Engineer: The target is a DUF3331 domain-containing protein from Burkholderiaceae: MQTLAPAANGMRITILESSGDRLLVRWVESGKCHFGEQRWRLGIASRSGTCALSGQYIRRGQMVYRPAERPRPPNHTAMIAPEALAQRL

The starting binder is a nanobody, numbered sequentially along its chain: DVQLVESGGGVVQPGGSLRLSCVASGYTSNLGVYGWYRQAPGKEREKVAHIITPRYAYYADSAKGRFTISRDESKNTVYLQMNSLRPEDTAAYYCRALNVATDRSYWGQGTLVTVSS

Every structure and binding effect here is a prediction, not a measurement, and may be mistaken.

The first variant pairs G35D in the binder's CDR1 with V100A in CDR3. G35 grazes target L89, and V100 rests against target I15. Do these swaps make the binder stickier?

Analyst: No, it is predicted to be far less sticky, with no reliable docking arrangement. Burying a charge or trimming a hydrophobic contact could each hurt, but this variant cannot separate them.

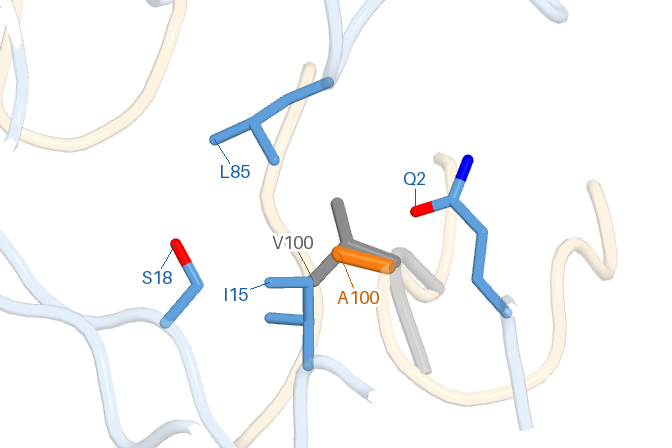
V100A laid onto the earlier pose near target I15 and L85, with the old side chain gray, the new one orange and target residues blue. The close-ups each come from a single predicted structure, whose polar contacts are dashed; the discussion ignores those that don't recur across predictions.

Engineer: Is G35D alone, again replacing the glycine beside target L89, worse at binding than the incumbent, our best design so far?

Analyst: Yes, it is predicted to be worse, and its placement is uncertain. A carboxylate probably sits badly beside leucine. The drop is smaller than before, suggesting V100A added to the damage.

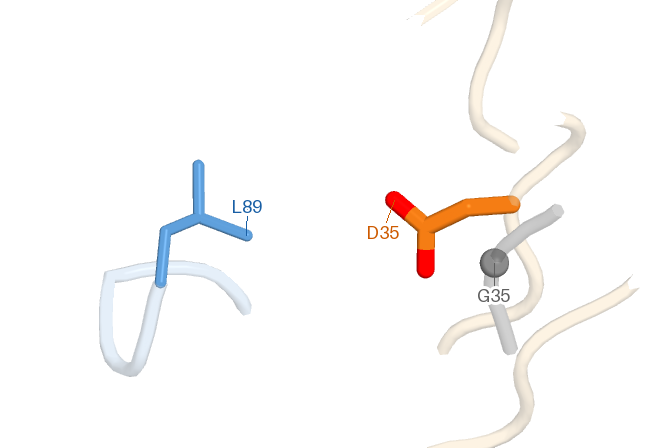
G35D beside target L89.

Engineer: In CDR2, I52 lies against target P82 and A86. Tell me whether I52F affects binding.

Analyst: It seems to: predicted binding weakens. No trustworthy pose emerges, but the ring may be too bulky for the space against this target helix.

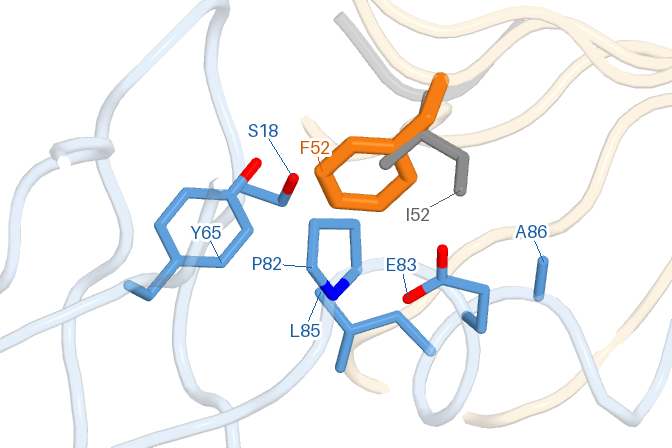
I52F near target P82, L85 and A86.

Engineer: Next come T53G and T102I together. T53 contacts target G20 and L42, while T102 in CDR3 brushes target M1 and Q2. Which way does binding move?

Analyst: Downward: modelled binding deteriorates, without a dependable pose. One swap removes packing and the other replaces a hydroxyl with hydrophobic bulk, so either could be responsible.

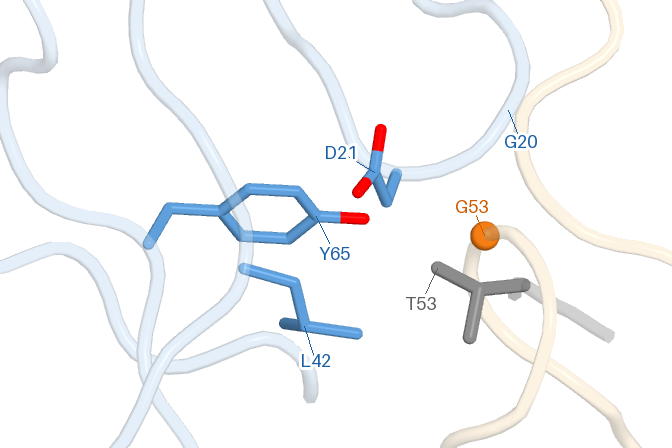
T53G near target G20 and L42.

Engineer: Y56 in CDR2 leans on target P82 and E83. What does Y56G do to affinity?

Analyst: It sharply reduces predicted affinity, and the binder finds no clear position. Aromatic rings pack well on proline, and glycine presumably leaves that surface uncovered.

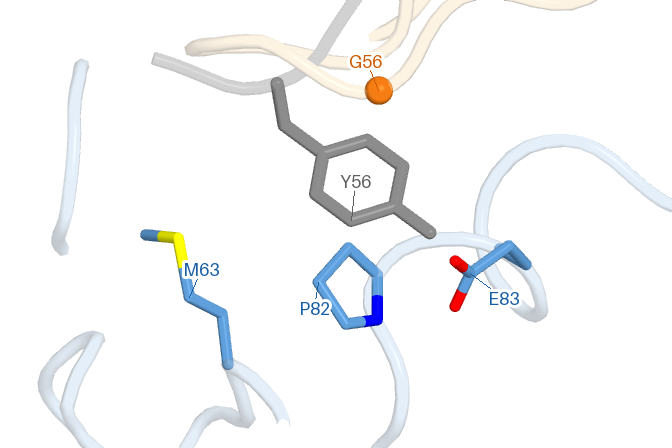
Y56G near target P82 and E83.

Engineer: R96 in CDR3 hydrogen-bonds to the backbone of target R88 and touches target L89. Does R96Y make the binder stickier?

Analyst: No, about equally sticky in the prediction. The tyrosine makes no lasting contact, and binder V33, K47 and H50 lose their hold on target L89. Binder N30 gains a hydrogen bond to the backbone of target S18, which may compensate. The starting design remains the incumbent.

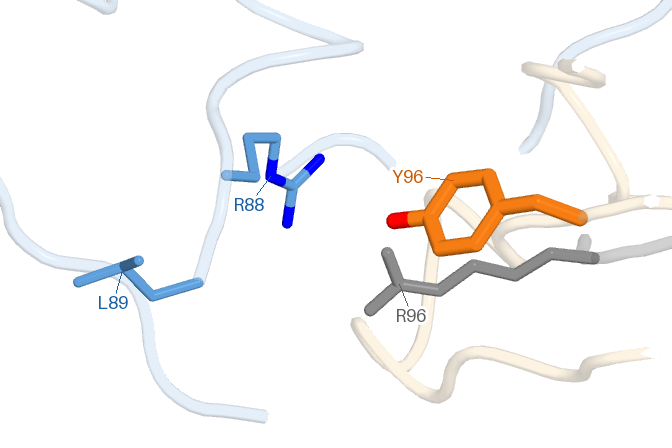
R96Y near target R88 and L89.

Engineer: Back to the tyrosine on target P82 and E83. Is the Y56N variant worse than the incumbent?

Analyst: Yes, it is computed to be worse, with an unsettled pose. Asparagine can form hydrogen bonds but probably cannot replace the ring's broad packing face.

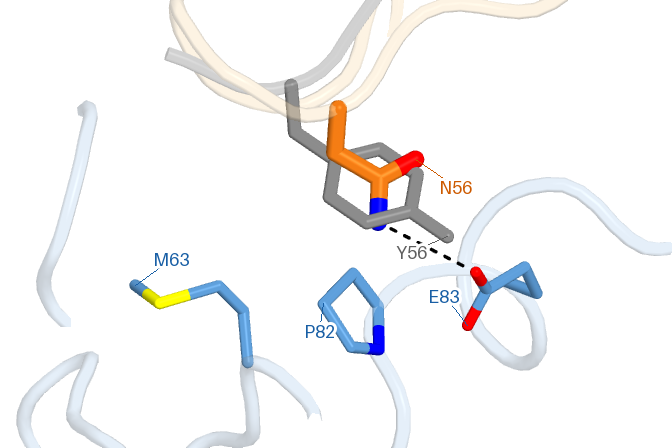
Y56N near target P82 and E83.

Engineer: Tell me whether T53E, replacing the threonine against target G20 and L42, affects binding.

Analyst: It seems to: binding is expected to weaken. The geometry is uncertain, though a longer, negative side chain might crowd this spot or be repelled by target D21.

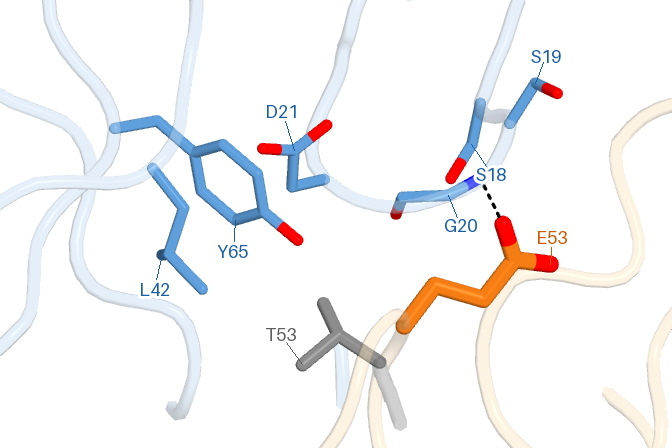
T53E near target G20, D21 and L42.

Engineer: A101 in CDR3 forms backbone-to-backbone hydrogen bonds with target M1 and Q2, and touches target L16. In which direction does A101G shift binding?

Analyst: Neither, to any real degree, in the prediction. Glycine gives up those contacts and only skims target I15, while binder L98 picks up target L89, perhaps offsetting the loss. The incumbent stays.

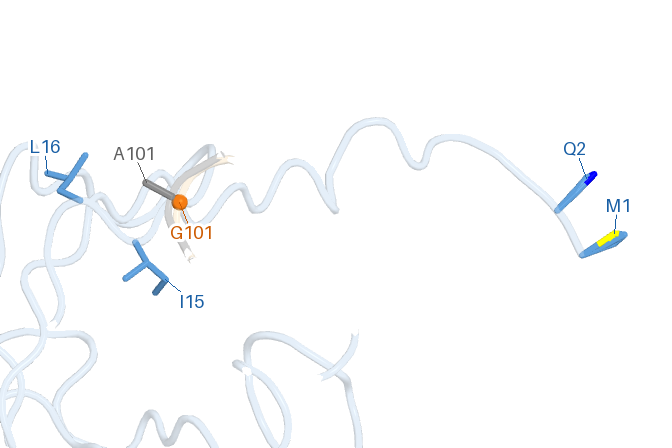
A101G near target M1, Q2, I15 and L16.

Engineer: R55 in CDR2 forms a salt bridge with target D21. What does R55H do to affinity?

Analyst: It leaves predicted affinity about the same. Histidine trades the bridge for packing on target M63, so the charge pair looks replaceable here. The incumbent keeps its arginine.

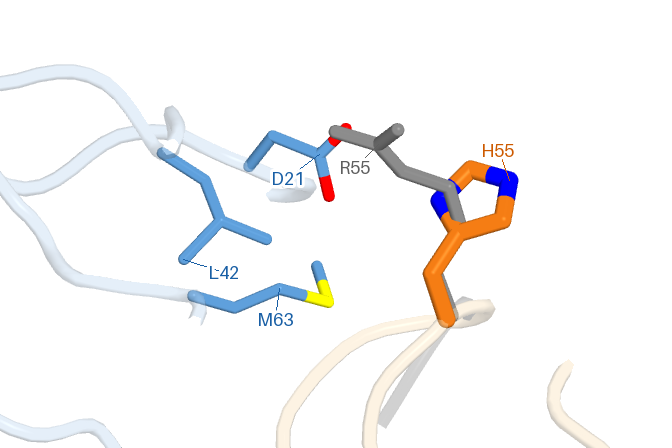
R55H near target D21 and M63.

Engineer: Does Y56R, at the position covering target P82 and E83, make the binder stickier?

Analyst: No, the prediction is far less sticky, with no convincing pose. Arginine could in principle pair with target E83, but ring packing seems to matter more than complementary charge.

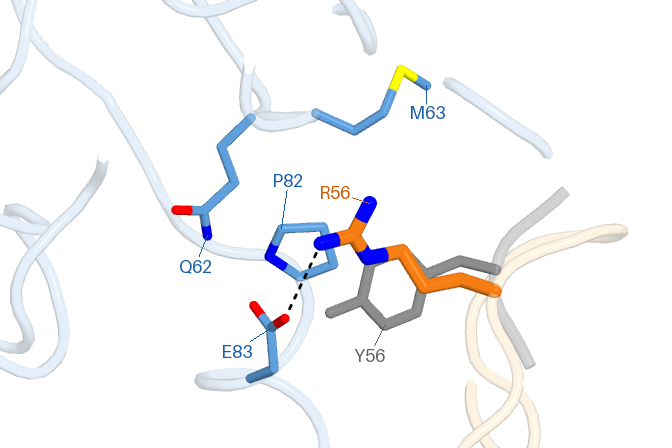
Y56R near target P82 and E83.

Engineer: Now A101V, where alanine meets target L16 and the backbone of target M1 and Q2. Is this variant worse than the incumbent?

Analyst: No, it is predicted to be far better, and becomes the incumbent. Valine keeps the same partners, binder N30 gains a hydrogen bond to the backbone of target S18, and binder V100 leaves target I15. Valine may fit more snugly against target L16 or steady the loop, though the contacts alone don't explain so large a gain.

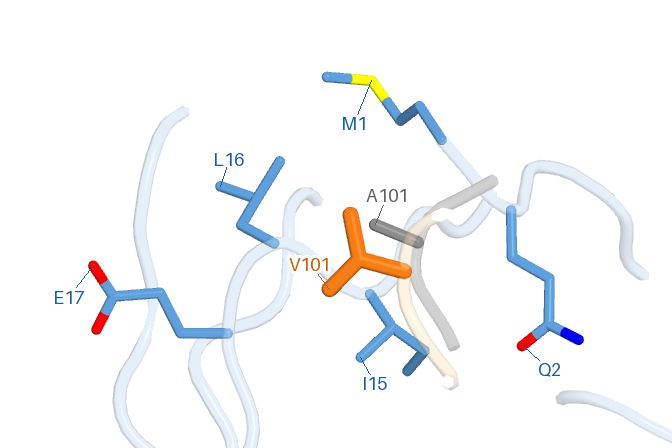
A101V near target M1, Q2 and L16.

Engineer: S105 in CDR3 has no persistent contact with the target. Tell me whether adding S105A affects binding.

Analyst: It seems to: modelled binding improves, so the swap joins A101V in the incumbent. Alanine only grazes target R88, but binder L98 now packs against target L89. The benefit may be indirect, through how the loop sits.

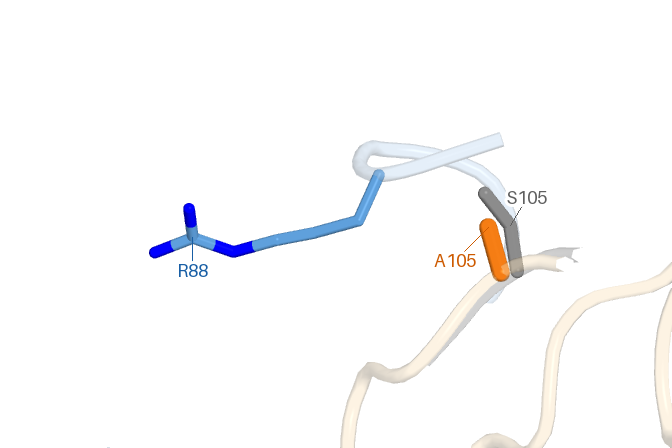
S105A near target R88.

Engineer: The next variant combines I52V and T53G. In the incumbent, I52 contacts target P82 and E83, and T53 contacts target L42. Which way does binding go?

Analyst: Upward: predicted binding improves, and both swaps carry forward. V52 nestles against target P82 and L85, while G53 lightly touches target G20 and Y65. Binder P54 gains target G20 and D21, and binder R55 moves from target M63 to L42.

Smaller side chains may let CDR2 settle closer. Neither swap earns the credit alone, and T53G was also in a weaker variant with T102I, so context may matter.

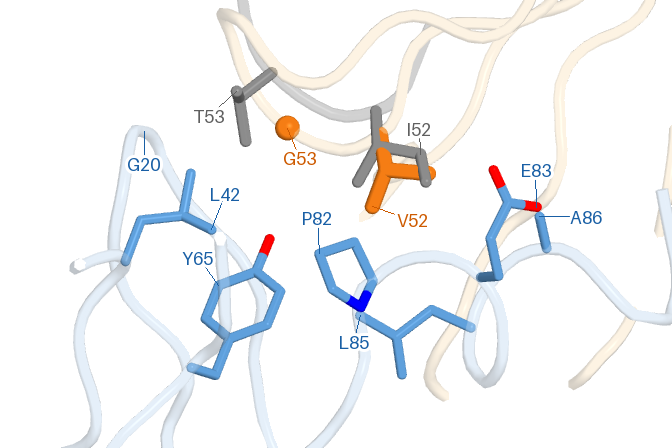
I52V and T53G near target G20, Y65, P82 and L85.

Engineer: R55 now bridges to target D21 and lies on target L42, while A97 in CDR3 just reaches target L89. What do R55Y and A97Q together do to affinity?

Analyst: They greatly reduce predicted affinity, so neither is kept. Y55 contacts target M63 instead, and Q97 still only brushes target L89. Binder V100 gains target L85, but binder N30 loses its bond to target S18. Histidine gave up the salt bridge harmlessly in an earlier design, so that loss may not be the explanation. Added bulk at either position could be.

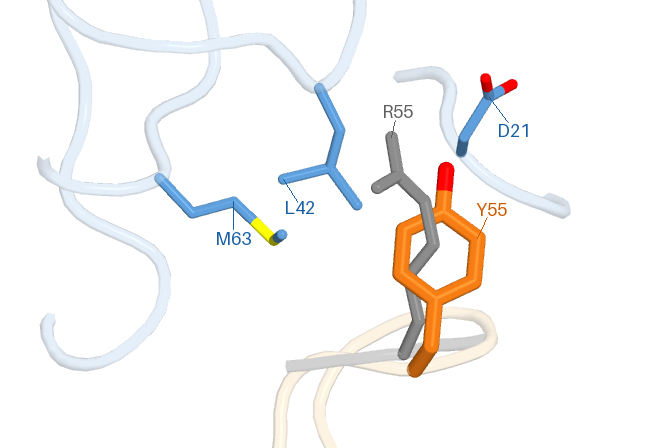
R55Y near target D21, L42 and M63.

Engineer: G53 skims target G20 and Y65. Y56 packs against target M63, P82 and E83, and hydrogen-bonds to that glutamate. Do G53E and Y56W together make the binder stickier?

Analyst: No, it is predicted to be far less sticky. E53 finds no new partners. W56 covers target L42, M63 and P82 but loses E83, which binder Y58 now touches. Binder H50, P54 and R55 lose packing on target A86, D21 and L42, respectively. The larger residues may displace CDR2. Glutamate at 53 also fared poorly earlier, so tryptophan's share is unclear.

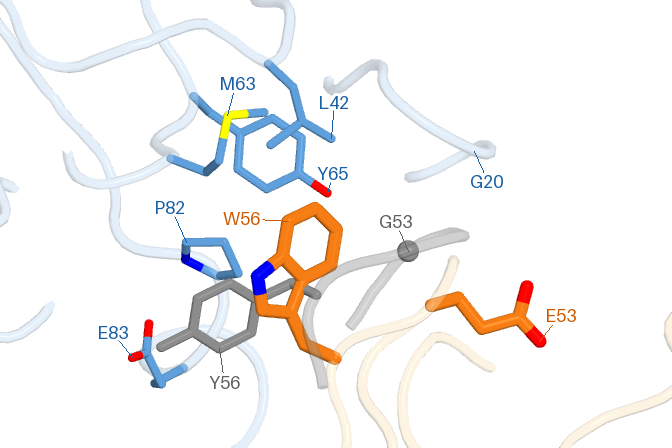
Y56W and G53E near target G20, L42, M63, P82 and E83.

Engineer: Which design is best overall, and what does this target want?

Analyst: The best carries I52V, T53G, A101V and S105A. It has a confident modelled interface and is predicted to bind far better than the start: DVQLVESGGGVVQPGGSLRLSCVASGYTSNLGVYGWYRQAPGKEREKVAHIVGPRYAYYADSAKGRFTISRDESKNTVYLQMNSLRPEDTAAYYCRALNVVTDRAYWGQGTLVTVSS

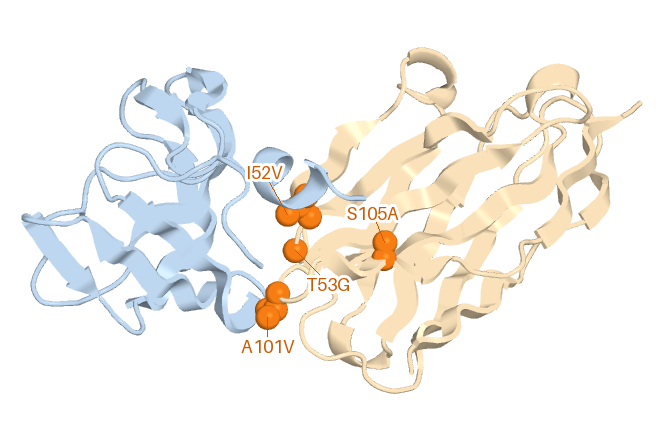
The final complex, with the target pale blue, the binder pale orange and the changed side chains as orange spheres.

The predictions favor hydrophobic cover of target P82, L85, A86 and L89, supplied by binder V33, V52 and L98, with H50 and Y56 adding packing and hydrogen bonds to target E83. They favor tyrosine at binder position 56, valine at 101 against target L16, alanine at 105, and the compact V52 and G53 pair. Binder R55 pairs with target D21, though it and R96 each tolerated a replacement in the starting design.

They disfavor acidic side chains at binder positions 35 and 53, phenylalanine at 52, and giving up the ring at 56, even for a charge that complements the target.